The target was neocarzinostatin, with the sequence: MQRNSVRALCVLGGATAVATALAFPQIAAASPSPSISATPSTGLTDGTVVTATVNGFTAGGTVQVSECAIPSAGLIVCDKSQVARITTDATGSASTTVTARKSFTGYTLDGTQWGPVDCPTVPGGCLIGAVDQPVTVHVGVPISFQ

The starting binder was an antibody Fv, numbered sequentially along each chain: VH: EVQLVESGGGLVQPGGSLRLSCAASGFTLDGYNIHWVRQAPGKGLEWVGWIVALTKVIDYADSVKGRFTISADTSKNTAYLQMNSLRAEDTAVYYCARINEITSYWGQGTLVTVSS VL: DIQMTQSPSSLSASVGDRVTITCRASQDINIWLAWYQQKPGKAPKLLIYSASRLQSGVPSRFSGSGSGTDFTLTISSLQPEDFATYYCQQYDDNRATFGQGTKVEIK

All structures and changes in binding described here were predicted by computation, and none was measured.

The first trial was VL D92N, and relative to the starting design, predicted binding was essentially unchanged. This CDR-L3 residue only grazed target S72, whether as aspartate or as asparagine, so its charge seemed to matter little. A hydrogen bond from VH N33 to the backbone of target A73 disappeared at no evident cost. The starting design remained the current lead.

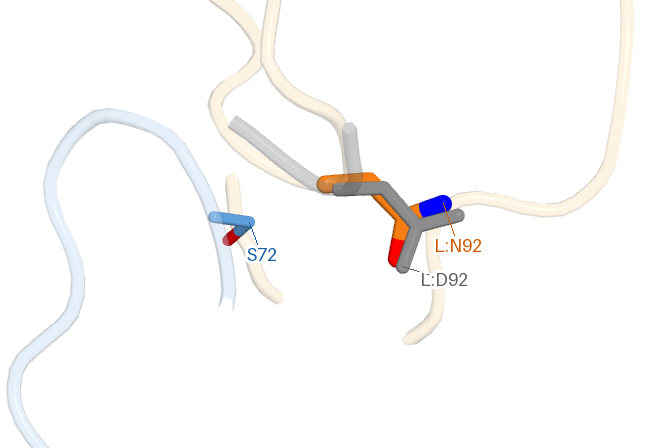
VL D92N beside target S72, with the old side chain in gray, the new one in orange and the target in blue. Each close-up shows one of several predicted models, with close polar atoms joined by dashes; some don't hold up in repeat predictions, and the text doesn't count them.

For VL R95V, in trial 2, the computed verdict on binding was favorable. The CDR-L3 arginine had made marginal contact with target A73, and the valine made no steady contact at all. VH N33 and VH H35 also lost their hydrogen bonds to the backbone of target A73, so the contacts did not explain the gain. Removing a long, charged side chain from the edge of an uncharged target loop may have helped. The mutation was carried forward.

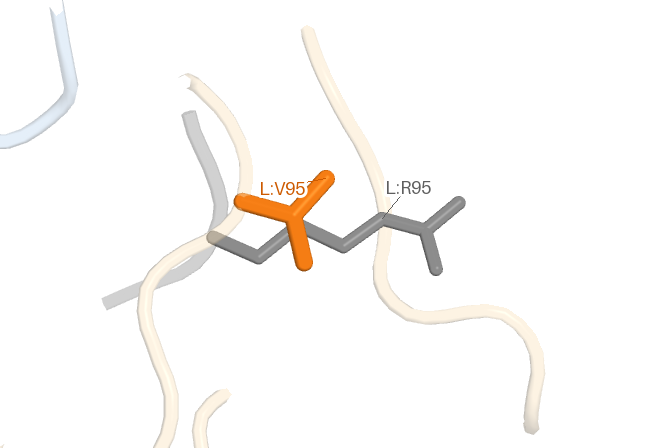
VL R95V, with no target residue near enough to be drawn.

Modelling VH N33Q in trial 3 suggested far better binding to the target. The CDR-H1 asparagine had only brushed target I70. Glutamine packed against target I70 and G74 and formed hydrogen bonds to the backbone of G74 and L75, while VH T55 gained a contact with target L127. The extra methylene probably let the amide reach main-chain groups that asparagine could not, a useful way to grip a loop whose side chains offer few polar partners. This design became the current lead.

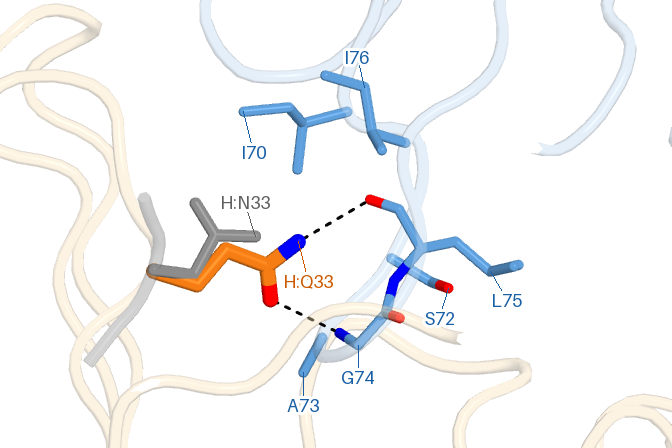
VH N33Q with the target loop from I70 to I76, including G74 and L75.

After VH I102V, in trial 4, the predicted affinity was lower. The CDR-H3 isoleucine had rested against target L109 and V135. Valine kept target L109 but traded V135 for D110, and VH T55 lost its contact with target L127. Being one carbon smaller, valine seemed unable to span both hydrophobic residues, and a charged aspartate was likely a poor substitute partner. The isoleucine was retained.

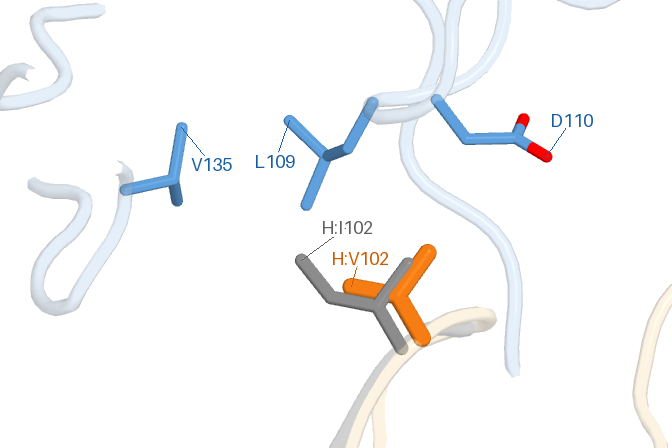
VH I102V with target L109, D110 and V135.

With VL D92F present in trial 5, the binder's hold on the target was expected to stay about the same. Despite its large ring, phenylalanine made only the same glancing contact with target S72 as aspartate. Elsewhere, VL Y49 gained a hydrogen bond to target D110, while VH E101 lost its hydrogen bond to the backbone of target I76 and its packing against L109. These shifts may have offset one another. The mutation was not kept.

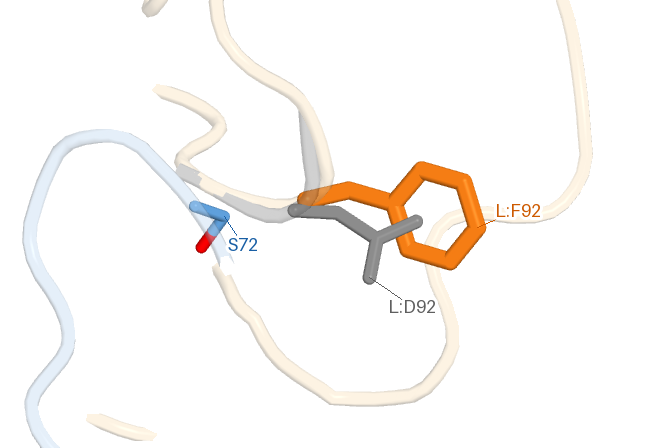
VL D92F next to target S72.

Trial 6 applied VH H35I, VL W32F and VL Y91H together and yielded a binder predicted to be looser than the current lead. VH H35 had lain against target A73, whereas isoleucine found no steady partner. VL F32 kept the tryptophan's contacts with target L75, T108 and W114 and added T112. VL H91, like the tyrosine, packed against target G74 and L75 and hydrogen-bonded to S72 through its own backbone.

New contacts also formed between VH Q33 and target A73, VH I102 and target D110, and VL I31 and target T112, but these were evidently not enough. The loss of the VH histidine or the smaller ring at VL position 32 could have been responsible, though the three mutations could not be separated. All were discarded.

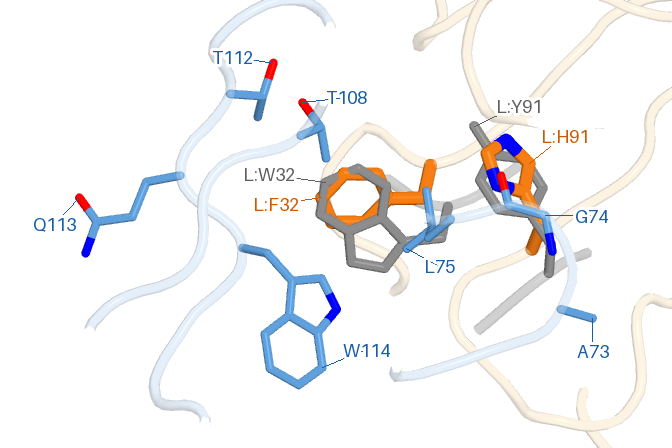
VL W32F and VL Y91H with target residues including G74, L75, T108, T112 and W114.

Trial 7 was VL Y91V, and relative to the current lead, predicted binding improved. Valine preserved the packing against target G74 and L75, as well as the hydrogen bond from its own backbone to S72, so these contacts did not need an aromatic ring. Around it, VL W32 gained target Q113 and VH I102 gained target D110, although VH E101 also came close to the like charge of that aspartate. A compact side chain may have let the neighboring loops settle more closely onto the target. The mutation joined the current lead.

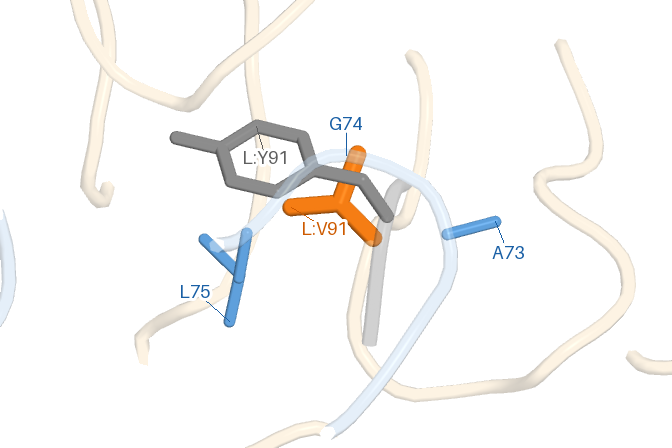
VL Y91V with target A73, G74 and L75.

The computed verdict on VL W32S, in trial 8, was strongly unfavorable. The CDR-L1 tryptophan had covered target L75, T108, T112, Q113 and W114, while serine scarcely reached L75 and W114. VL V91 picked up target A73, and VH E101 no longer sat close to target D110, but neither change made up the difference. The likely cause was the loss of the broad indole surface, which had bridged two segments of the target in a way a small polar residue could not. The tryptophan stayed.

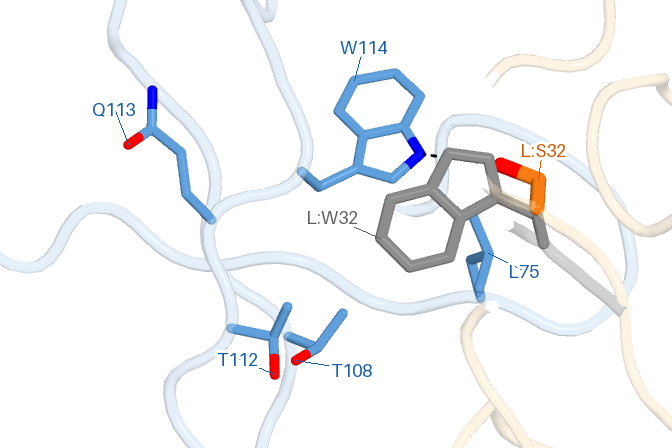
VL W32S with target L75, T108, T112, Q113 and W114.

Trial 9 modelled VL D92N again, now on the current lead, and suggested unchanged binding. Both residues merely skimmed target S72, and no other contact shifted. The nearby valines at VL positions 91 and 95 had apparently not made this site any more sensitive to charge. The aspartate was left in place.

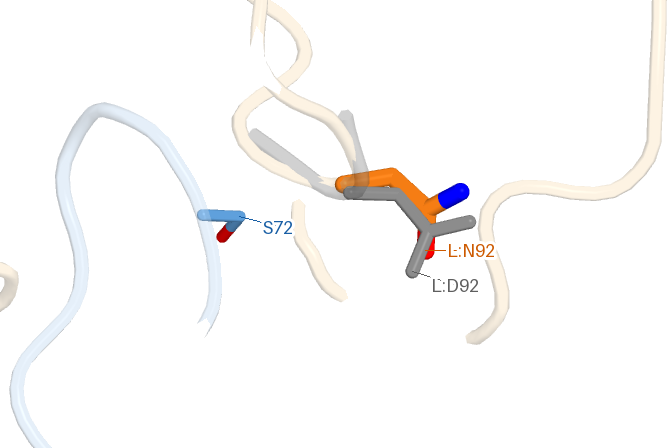
VL D92N and the neighboring target S72.

After VH D30N, VH G31I and VL D92N, made together in trial 10, the predicted affinity was higher. VH D30 had lacked any steady contact, but asparagine packed against target V139 and hydrogen-bonded to the backbone of G140. VH G31 had only grazed target I70 and H138, whereas isoleucine lay against I76, L127, H138 and V139, a largely hydrophobic patch suited to a branched aliphatic side chain. VL N92 remained at the fringe of target S72.

VH L54 also gained target V141, while VH T55 lost target L127, VL W32 lost target Q113 and VL R53 lost a hydrogen bond to target T112. Since VL D92N alone had just been neutral, the gain probably came from the CDR-H1 pair, though neither member was tested separately. All three mutations were carried forward.

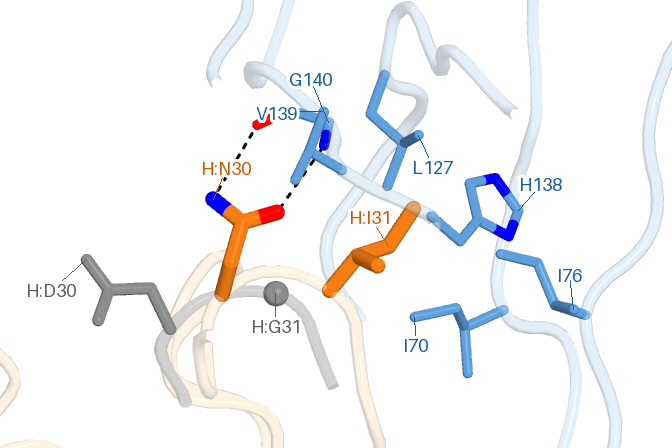
VH G31I and VH D30N with target I70, I76, L127, H138, V139 and G140.

With VH V57F in place in trial 11, the binder's grip was expected to hold steady. Valine and phenylalanine both rested on target P123, and the larger CDR-H2 side chain found no further partner. VL W32 regained target Q113 without a clear effect. Valine seemed to supply all the nonpolar surface that this proline could use, and it was retained.

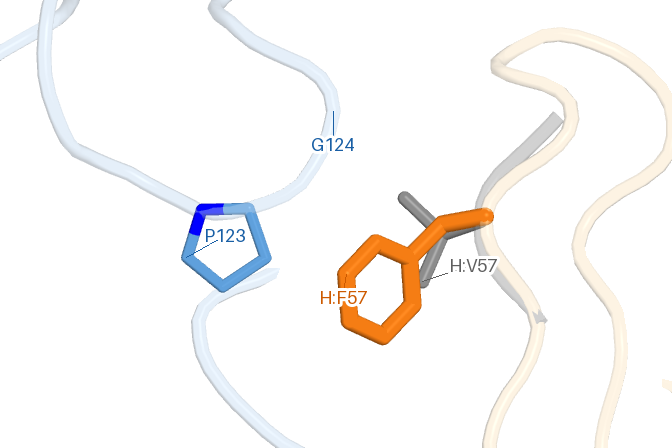
VH V57F with target P123 and G124.

VH E101D, applied in trial 12, yielded a binder computed to be equivalent to the current lead. The shorter CDR-H3 residue kept the main-chain hydrogen bond with target G74, the packing against T108 and the hydrogen bond to the backbone of L109. It gave up the contact with target L75 and the hydrogen bonds to T108 and the backbone of D110, and its negative charge stayed near D110. The shared contacts may therefore have been the ones that mattered most. The glutamate was kept.

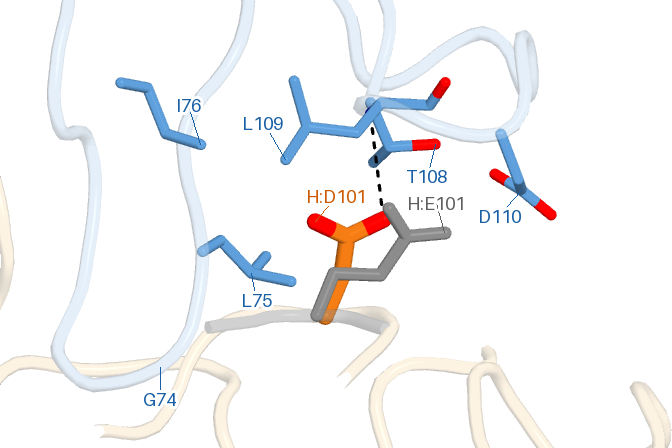
VH E101D with target G74, L75, I76, T108, L109 and D110.

Trial 13 combined VH N30Y, VH I31L and VL N94I, and relative to the current lead, predicted binding deteriorated sharply. VH Y30 made no steady contact, forfeiting the asparagine's packing against target V139 and its hydrogen bond to the backbone of G140. VH L31 held on to target V139 but lost I76, L127 and H138, and VH L54 lost target V141. VL N94 had lightly touched target P71, S72, A73 and P123, and isoleucine there packed against P123 alone.

The loss of CDR-H1 contacts was the most plausible cause, although no single mutation could be blamed. Leucine is as large as isoleucine but branches farther from the backbone, so shape may have counted as well as hydrophobicity. None of the three was kept.

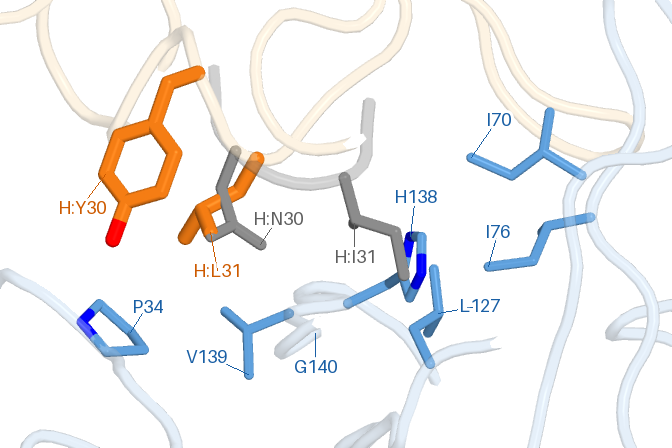
VH I31L and VH N30Y with target residues including I76, L127, H138, V139 and G140.

For VL R53W, in trial 14, the predicted effect on binding was neutral. The CDR-L2 arginine had formed a salt bridge with target D110, and tryptophan made only slight contact with D110 and T112. Salt bridges open to water often contribute little net energy, which could explain why this one was dispensable. The current lead kept its arginine.

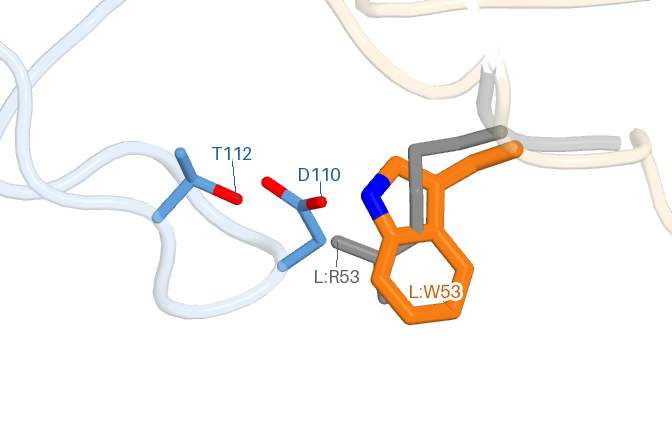
VL R53W with target D110 and T112.

Modelling VL N92H in trial 15 pointed to no real change in binding. Histidine brushed target S72, as asparagine had, and also just reached W114. Like the other side chains tried here, it seemed too peripheral to form a substantial interaction. The asparagine remained.

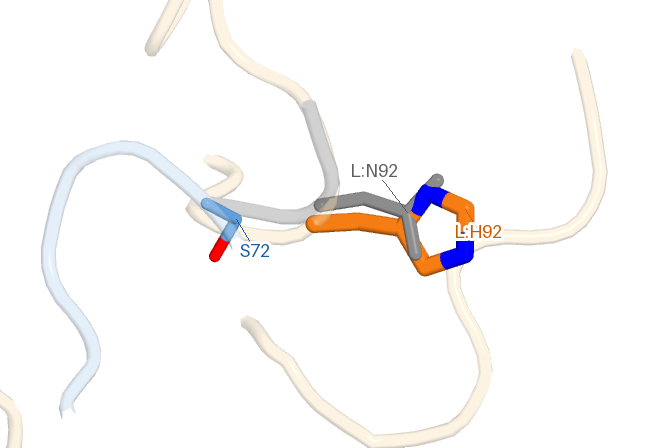
VL N92H beside target S72.

After VH I99Q, in trial 16, the computed affinity was about the same. The CDR-H3 isoleucine had been in marginal contact with target G74, and glutamine had no steady partner on the target, so there was probably little to lose. VH Q33 gained a hydrogen bond to the backbone of target S72, with no apparent benefit. The mutation was not carried forward.

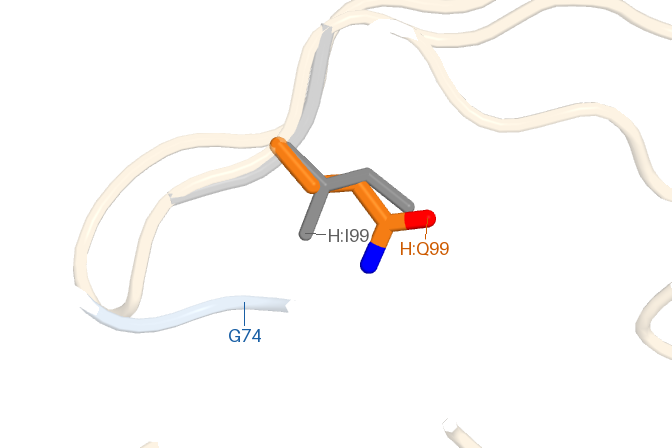
VH I99Q near target G74.

With VH T28Y present in trial 17, the binder's hold was expected neither to tighten nor to loosen. Threonine had only skirted target S33 and P34, and the longer tyrosine packed against both. At the same time, VH Y32 lost its hydrogen bond to the backbone of target H138, so a gain in one part of CDR-H1 may have been cancelled in another. The threonine was retained.

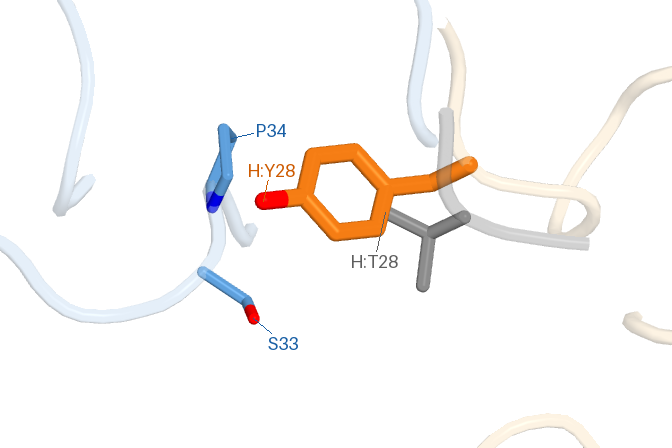
VH T28Y with target S33 and P34.

The best design overall was the one from trial 10, which was predicted to bind far better than the start and had a confidently modelled interface. It carried VH D30N, G31I and N33Q together with VL Y91V, D92N and R95V, giving the sequence: VH: EVQLVESGGGLVQPGGSLRLSCAASGFTLNIYQIHWVRQAPGKGLEWVGWIVALTKVIDYADSVKGRFTISADTSKNTAYLQMNSLRAEDTAVYYCARINEITSYWGQGTLVTVSS VL: DIQMTQSPSSLSASVGDRVTITCRASQDINIWLAWYQQKPGKAPKLLIYSASRLQSGVPSRFSGSGSGTDFTLTISSLQPEDFATYYCQQVNDNVATFGQGTKVEIK

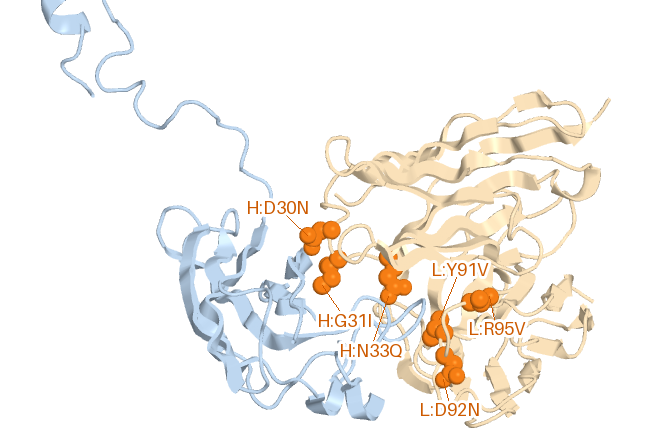
The whole final complex, with the target in pale blue, the binder in pale orange and the side chains that differ from the start as orange spheres.

Taken together, the predictions favored a binder that gripped the target loop from I70 to I76 by its backbone and covered the hydrophobic surfaces on either side. At the loop, they favored glutamine over the shorter asparagine at VH position 33, and a compact valine over tyrosine at VL position 91. Valine was also preferred to arginine at VL position 95, for reasons the contacts left open. VH H35, W50 and V52 packed against this loop, and VH E101 and VL D93 paired with its main chain. Of these five, only VH E101 was varied alone, and aspartate served about as well.

On one flank, the predictions favored the pairing of a small amide at VH position 30, for the backbone of target G140, with isoleucine at VH position 31, for target I76, L127, H138 and V139. On the other, they favored a broad tryptophan at VL position 32, across target L75, T108 and W114, and an aliphatic residue with the reach of isoleucine at VH position 102, beside target L109.

The changes to avoid, by these predictions, were serine at VL position 32, valine at VH position 102, and the two combinations that stripped contacts from VH positions 30 and 31 or from VH H35. The substitutions tried at VL positions 53 and 92 and VH positions 28, 57 and 99 made little difference, and adding aromatic bulk at the margins of the interface brought no predicted gain.